Biochemist: How does a nanobody grip a surface where oily side chains, which prefer burial, lie beside charged ones, which prefer water? The target is glutaredoxin 2 from Actinomycetes.

Target sequence: MTVVTLLTQTSCSFCEQAKETLAQLSQEQEFETEEISLETEEGRALGERHGVLFAPGILVDGDFFSFGRLSERKLRRELQRRDDAPHDHRGTSWGWRRSSS

Starting nanobody: EVQLVESGGGLVQPGGSLRLSCAASGFTVSSYDMSWVRQAPGKGLEWIGRIDPKGNTEYNPSLESLVTISRDNSKNTLYLQMNSLRAEDTATYYCARFGDPDSDDEEGGGVAVWGQGTTVTVSS

Predicted complex (target, then binder):
């Protein structure tokens, strides 16, 4: 299951817009969401690690996706791409193709 | 060459007002999301607000009553009007061009171009 992480803060209109976008996309595709406040120690560390200039930050399975205004079209495409493939890249090494080249 | 040049900074008294300018070259300012961001000495970056190609503005809620973003398309210039300035408004102010979040050509959503900044000092 793909996880979309929203890094938010208080008084953040772009964060509210991102939440609306995630709610709409959740009706089209299956993914989990989590919200981590940039005002917490964990959230600030994530924001700094990923270069989030201002809220919201968006991570997909822990990978930086965007900050600021969220593109519904690009996120839909990314979620579709991840849903079309086995989810073995999420830390599972069970069936990874071995390179012989 | 794409450039942003801020001006209008300087020393201002508490309670004063100041208008900063951002002259753009190499692109049309009204074709992009444009933003103002500031950084106080020893602090992180703080978003002030932005203006989109249609002219709609959005502001950091904590600053919304104190700032106004505008532009003059004939001069290809972005402005930041600041009122009721206080010592905590002392900072370097940057204008920034964001990539189009829906564009496939760029990373979208991220800052693509920064100016060098203009320094505002609020002091008696």
């Amino acid at each position: 299951m793909t996880v979309v992480t929203l890094l938010t803060q208080t008084s953040c209109s772009f964060c509210e817009q991102a939440k609306e976008t995630l709610a709409q996309l959740s009706q089209e595709q299956e993914f989990e969401t989590e919200e981590i406040s940039l005002e917490t120690e964990e959230g600030r560390a994530l924001g700094e690690r990923h270069g989030v200039l201002f809220a919201p930050g968006i991570l997909v399975d822990g990978d930086f996706f965007s900050f600021g205004r969220l593109s519904e079209r690009k996120l839909r495409r990314e979620l579709q791409r991840r849903d079309d493939a086995p989810h073995d890249h999420r830390g599972t090494s069970w069936g990874w193709r071995r390179s012989s080249s | 060459e794409v450039q942003l040049v801020e001006s209008g900074g300087g020393l201002v008294q508490p309670g004063g007002s100041l208008r900063l300018s951002c002259a753009a070259s190499g692109f049309t300012v009204s074709s992009y999301d444009m933003s103002w961001v500031r950084q106080a000495p020893g602090k992180g970056l703080e978003w002030i607000g932005r203006i989109d190609p249609k002219g709609n503005t959005e502001y950091n809620p904590s600053l919304e009553s104190l700032v106004t973003i505008s532009r003059d398309n004939s001069k290809n210039t972005l402005y930041l009007q600041m009122n009721s300035l206080r010592a905590e408004d002392t900072a370097t102010y940057y204008c920034a061009r964001f990539g189009d979040p829906d564009s496939d050509d760029e990373e979208g959503g991220g800052v693509a171009v920064w100016g060098q900044g203009t320094t505002v000092t609020v002091s008696s």

Structural biologist: All the structures and binding effects here are computed predictions, with no laboratory measurement behind them. Numbering is sequential along each chain and follows no antibody scheme. We compare each mutant with the reference, the best design so far. Initially that is the starting nanobody, which the model cannot place confidently.

Biochemist: What does S103D do in CDR3?

Structural biologist: It is predicted to be beneficial, and the mutant becomes the reference. A defined pose emerges, with a backbone hydrogen bond between D103 and target K74. The added carboxylate plausibly suits that helix, which also carries R73 and R77.

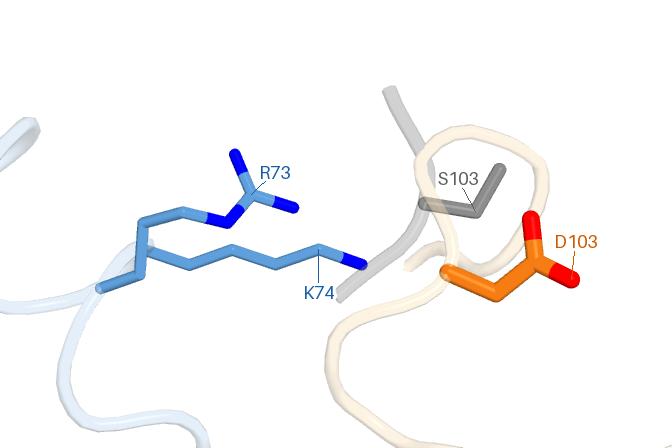
S103D near target R73 and K74, with the old side chain gray, the new one orange and target residues blue. Here and below, any dashes link polar atoms that lie close in one sampled model; the text goes by what most predictions agree on, which may be fewer bonds.

Biochemist: And G109H, further along that loop?

Structural biologist: It is predicted to be neutral, so glycine stays. Glycine only grazes target F64 and F67, whereas histidine rests against both rings. Meanwhile, binder P61 loses contact with target Q9, which may offset the gain.

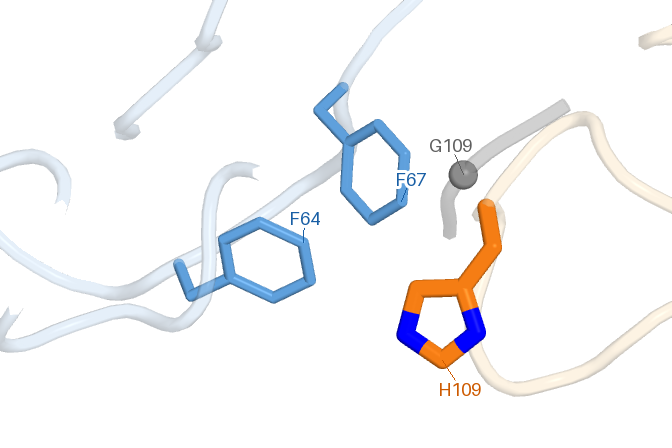
G109H beside target F64 and F67.

Biochemist: What about D33K in CDR1?

Structural biologist: That mutant is far less likely to bind, by the model. Aspartate lightly touches target F14 and R69, and with lysine the pose becomes uncertain. Repulsion between lysine and R69 is a reasonable explanation.

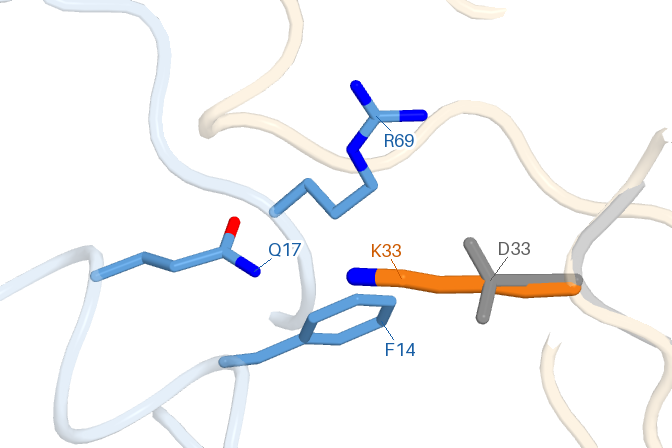
D33K laid onto the reference pose, near target F14, Q17 and R69.

Biochemist: How does G109Y fare?

Structural biologist: It is a poorer predicted binder. Glycine's glancing contact with target F64 and F67 gives way to an unreliable pose. Since histidine is tolerated, glycine is not essential, but the larger tyrosine may be harder to accommodate.

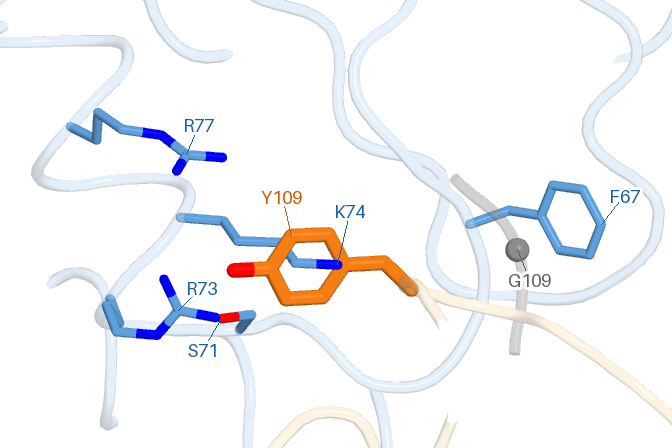
G109Y on the reference pose, near target F67, S71, R73, K74 and R77.

Biochemist: Suppose we combine R50A and Y59N in CDR2?

Structural biologist: The pair is predicted to be deleterious. In the reference, R50 lies against target F14 and Y59 brushes target Q9, but the mutant has no dependable placement. Shortening both side chains probably removes useful surface, though their effects cannot be separated.

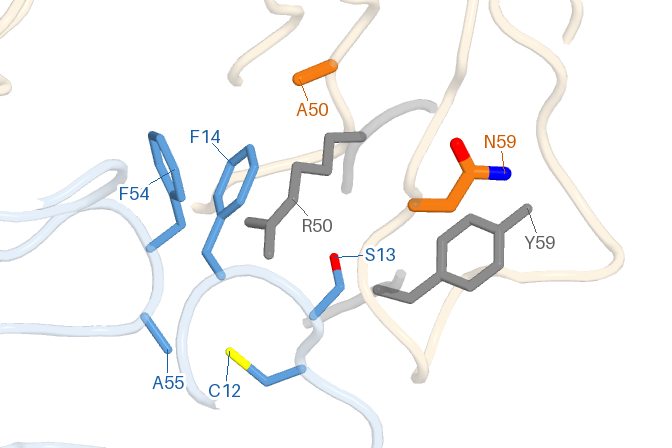
R50A and Y59N with target C12, S13, F14, F54 and A55.

Biochemist: And P101R with D104L in CDR3?

Structural biologist: This mutant is less likely to bind, by the model. P101 sits against target R69 and has a backbone hydrogen bond to K74, while D104 forms a salt bridge with target R73. The mutant's pose is uncertain, perhaps because adding a positive charge and removing a negative one suits this basic patch poorly.

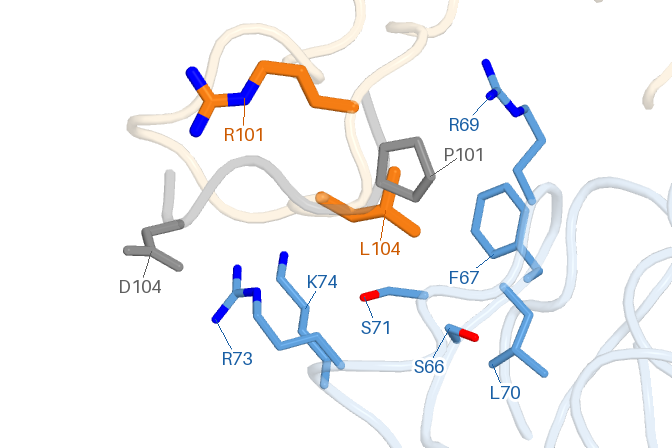
P101R and D104L on the reference pose, near target F67, R69, R73 and K74.

Biochemist: What does P101E do alone?

Structural biologist: It is predicted to be deleterious. The model no longer settles on a pose, so the contacts with target R69 and K74 are in doubt. Even an acid does poorly beside these bases, suggesting that proline's compact shape or rigid backbone matters.

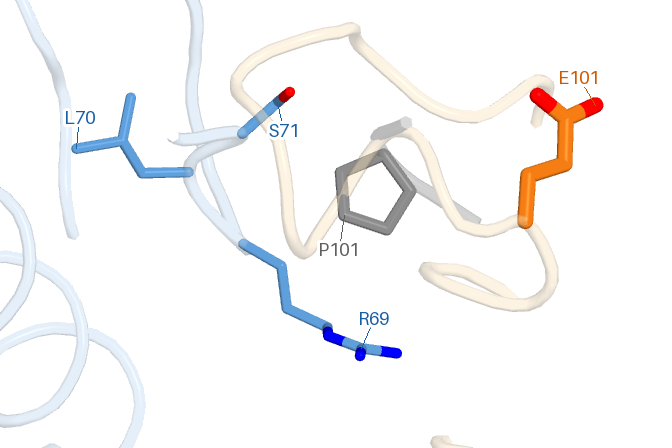
P101E on the reference pose, near target R69, L70 and S71.

Biochemist: How about D33E in CDR1 with F98I in CDR3?

Structural biologist: That gives a better predicted binder, and both mutations enter the reference. The longer E33 settles against target F14, which aspartate only skimmed, and I98 meets target F54 as phenylalanine did. Binder D102 gains a salt bridge with target R69, while binder W114 leaves target L53. Neither mutation can take the credit alone.

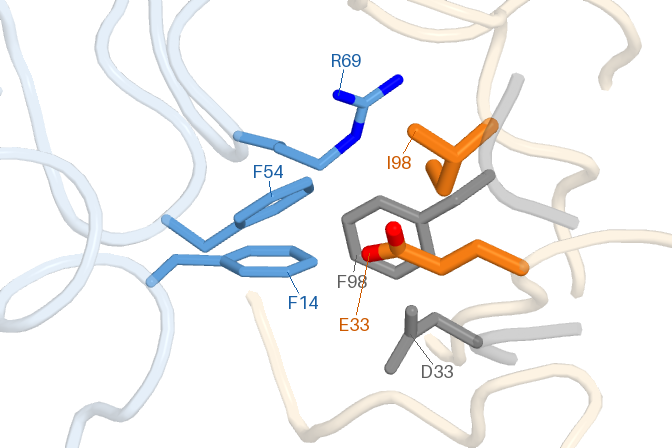
F98I and D33E with target F14, F54 and R69.

Biochemist: What happens with E33A?

Structural biologist: It is predicted to be strongly deleterious. Glutamate reaches target F14, but alanine makes no lasting contact, and the pose shifts. Binder R50 also loses F14. At target L53, binder L45 and V111 replace V37 and W47, and V37 moves to target F54. I infer that E33 helps set the nanobody's orientation.

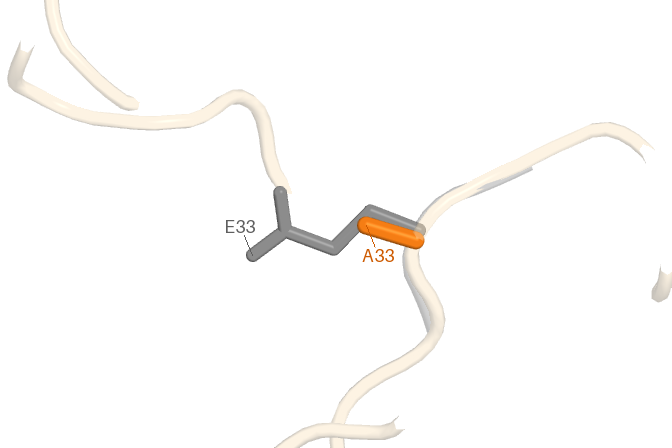
E33A with the old binder laid onto the new pose, and no target residue close enough to draw.

Biochemist: And P101W?

Structural biologist: That is a far poorer predicted binder. Proline fits against target R69 and bonds to K74, whereas the tryptophan mutant cannot be placed reliably. The bulky indole may crowd the site, or the loop may need proline's constraint.

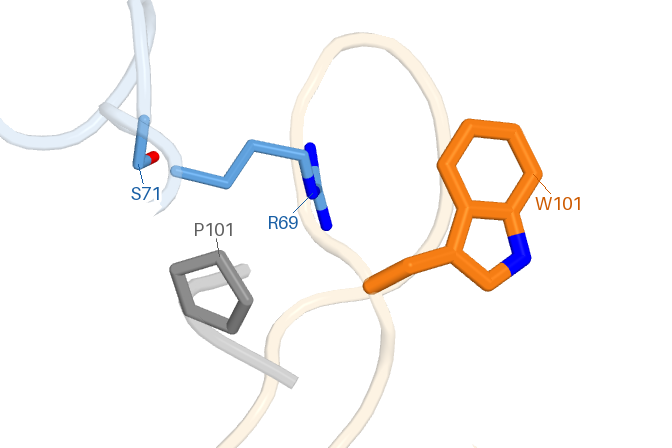
P101W on the reference pose, near target R69 and S71.

Biochemist: What about R50V together with D102A in CDR3?

Structural biologist: The mutant is much less likely to bind, by the model, and its pose is unresolved. R50 normally covers target F14. D102 makes a salt bridge with target R69, a hydrogen bond to S71 and a backbone hydrogen bond to R73. Valine lacks arginine's reach and alanine lacks the carboxylate, so either could be responsible.

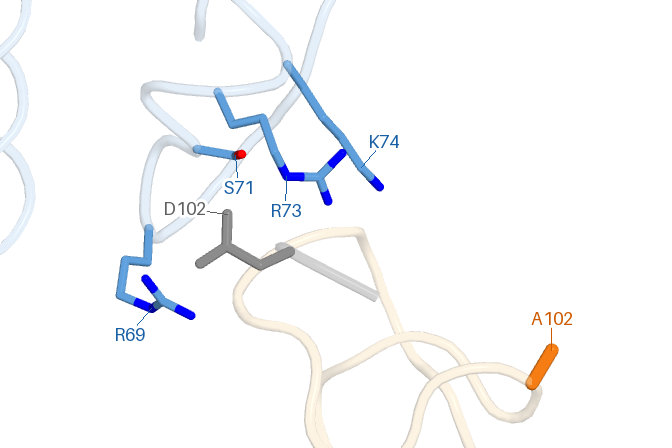
D102A on the reference pose, near target R69, S71, R73 and K74.

Biochemist: How does I98E fare?

Structural biologist: It is predicted to be strongly beneficial and joins the reference. Glutamate lies against target F54, as isoleucine did, perhaps through its methylene groups. Binder P101 gains contact with target S71 and binder W114 regains target L53, yet binder D100 and D102 lose their salt bridges to R69. These contacts do not readily explain so large a gain.

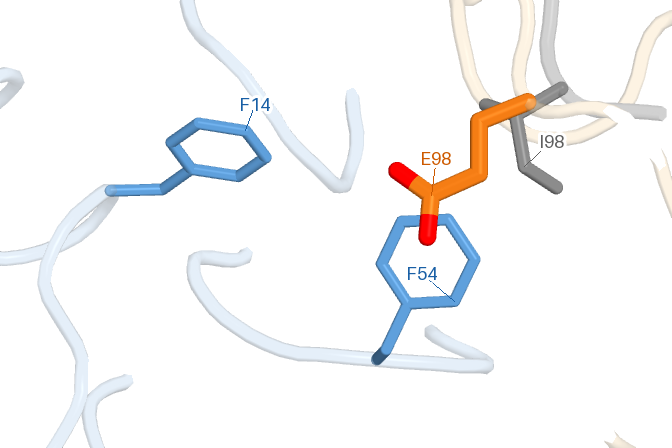
I98E beside target F14 and F54.

Biochemist: And E58Y in CDR2 with D104E?

Structural biologist: Together they make a poorer predicted binder. E58 nestles against target C12 and S13 and hydrogen-bonds to both the backbone and side chain of S13. Tyrosine keeps only the packing against S13, and binder P61 loses target Q9. E104 retains the salt bridge to target R73 and adds one to R77, apparently without compensating.

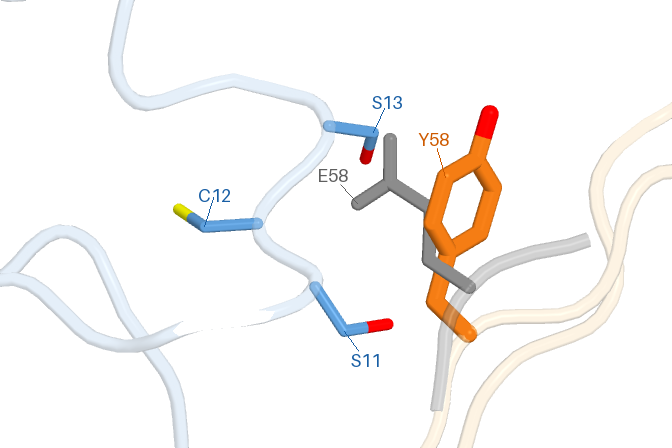
E58Y beside target S11, C12 and S13.

Biochemist: What does E58G do by itself?

Structural biologist: It is predicted to be deleterious. Glycine keeps none of glutamate's hold on target C12 and S13. Binder P61 again loses Q9, and binder E106 loses its backbone hydrogen bond to target K74. This suggests that the carboxylate anchors CDR2 at the start of the target helix, where backbone amides commonly welcome an acid.

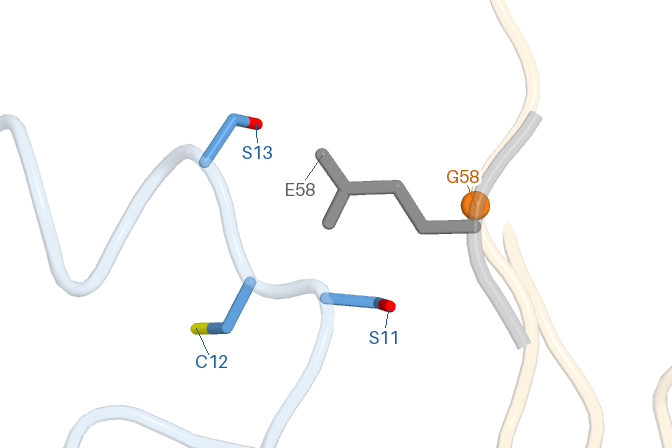
E58G beside target S11, C12 and S13.

Biochemist: Suppose we pair R50F with D100W in CDR3?

Structural biologist: That is a much poorer predicted binder, with no trustworthy pose. In the reference, R50 leans on target F14 and D100 just reaches target R69. Phenylalanine might be a poor substitute for flexible arginine, or tryptophan might crowd R69, but the pair cannot tell us which.

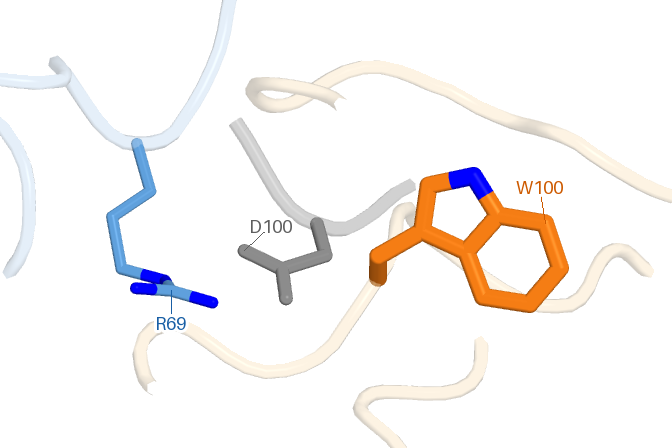
D100W on the reference pose, near target R69.

Biochemist: What about P101Y?

Structural biologist: It is predicted to be strongly deleterious. Tyrosine finds no stable partner, giving up proline's contacts with target R69 and S71 and the backbone bond to K74. Binder P61 also loses Q9. Basic, acidic and aromatic replacements all do worse here, which points to proline's geometry.

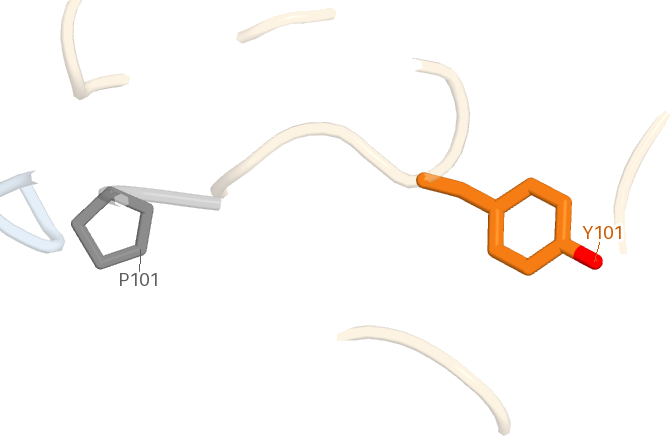
P101Y with the old binder laid onto the new pose, and no target residue close enough to draw.

Biochemist: And E58A with D104N?

Structural biologist: This mutant is far less likely to bind, by the model, and it docks differently. Alanine loses hold of target C12 and S13. Asparagine trades the salt bridge with target R73 for a backbone hydrogen bond to it and a hydrogen bond to K74. Removing both acids may loosen two separate anchors.

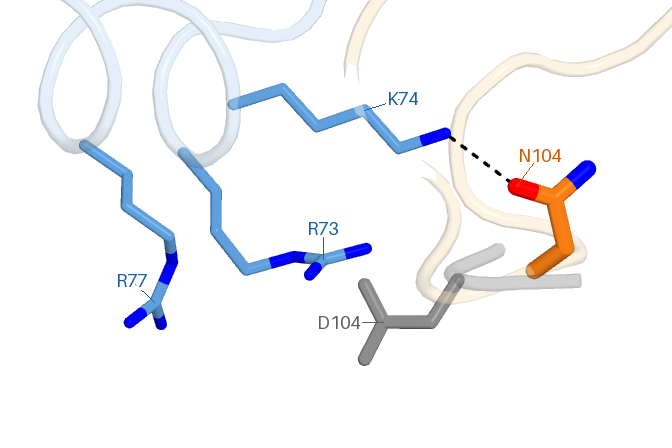
D104N near target R73, K74 and R77.

Biochemist: How about E58T with V111A in CDR3?

Structural biologist: The pair is predicted to be strongly deleterious and leaves the pose uncertain. Threonine is probably too short to reproduce glutamate's bonds to target S13. V111 only skims target L53, F54 and F67, but its mutation could still contribute.

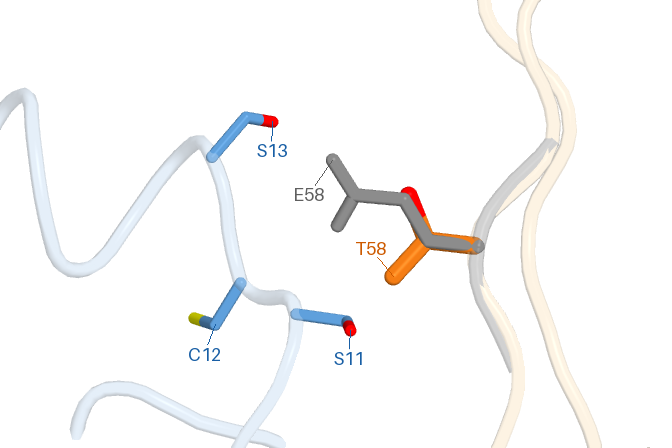
E58T on the reference pose, near target S11, C12 and S13.

Biochemist: Which design comes out best overall?

Structural biologist: The reference established by I98E, a far better predicted binder than the start, with a confidently modelled interface. Its net mutations are D33E, F98E and S103D.

Its sequence is: EVQLVESGGGLVQPGGSLRLSCAASGFTVSSYEMSWVRQAPGKGLEWIGRIDPKGNTEYNPSLESLVTISRDNSKNTLYLQMNSLRAEDTATYYCAREGDPDDDDEEGGGVAVWGQGTTVTVSS

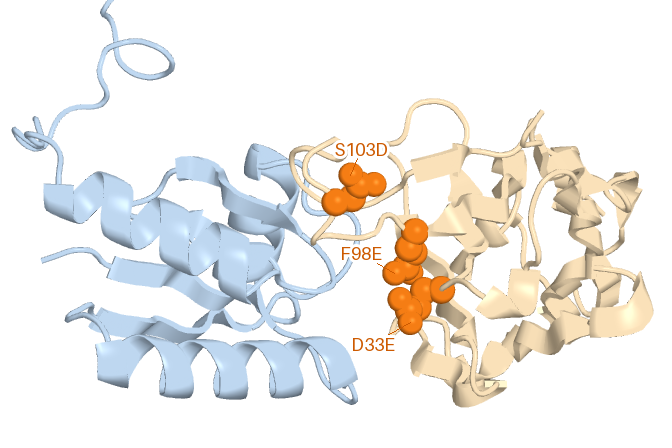
The final complex, with the target pale blue, the binder pale orange and side chains differing from the start as orange spheres.

Biochemist: So what does this target want from a binder?

Structural biologist: The predictions favor an acidic CDR3 along the target's basic stretch from R69 to K74. Proline fits best at 101, D102, D103 and E106 supply hydrogen bonds, and D104 pairs with target R73. They also favor glutamate at 33, reaching target F14 and forming a salt bridge with R69, at 58, bonding to target S13, and at 98, against target F54.

Around these, binder R50 covers F14, and the hydrophobic framework residues V37, W47 and W114 gather on target L53, with W47 also meeting F54. Binder P61 touches target Q9 and E39, and binder G110 pairs backbones with target F67. None of these supporting positions is mutated alone, so their preferences are less certain.

The predictions disfavor replacing P101, shortening E58, putting lysine or alanine at 33, or placing tyrosine at 109. They also caution against assuming that an aromatic target residue needs a hydrophobic partner, since beside F54 they clearly prefer glutamate to isoleucine.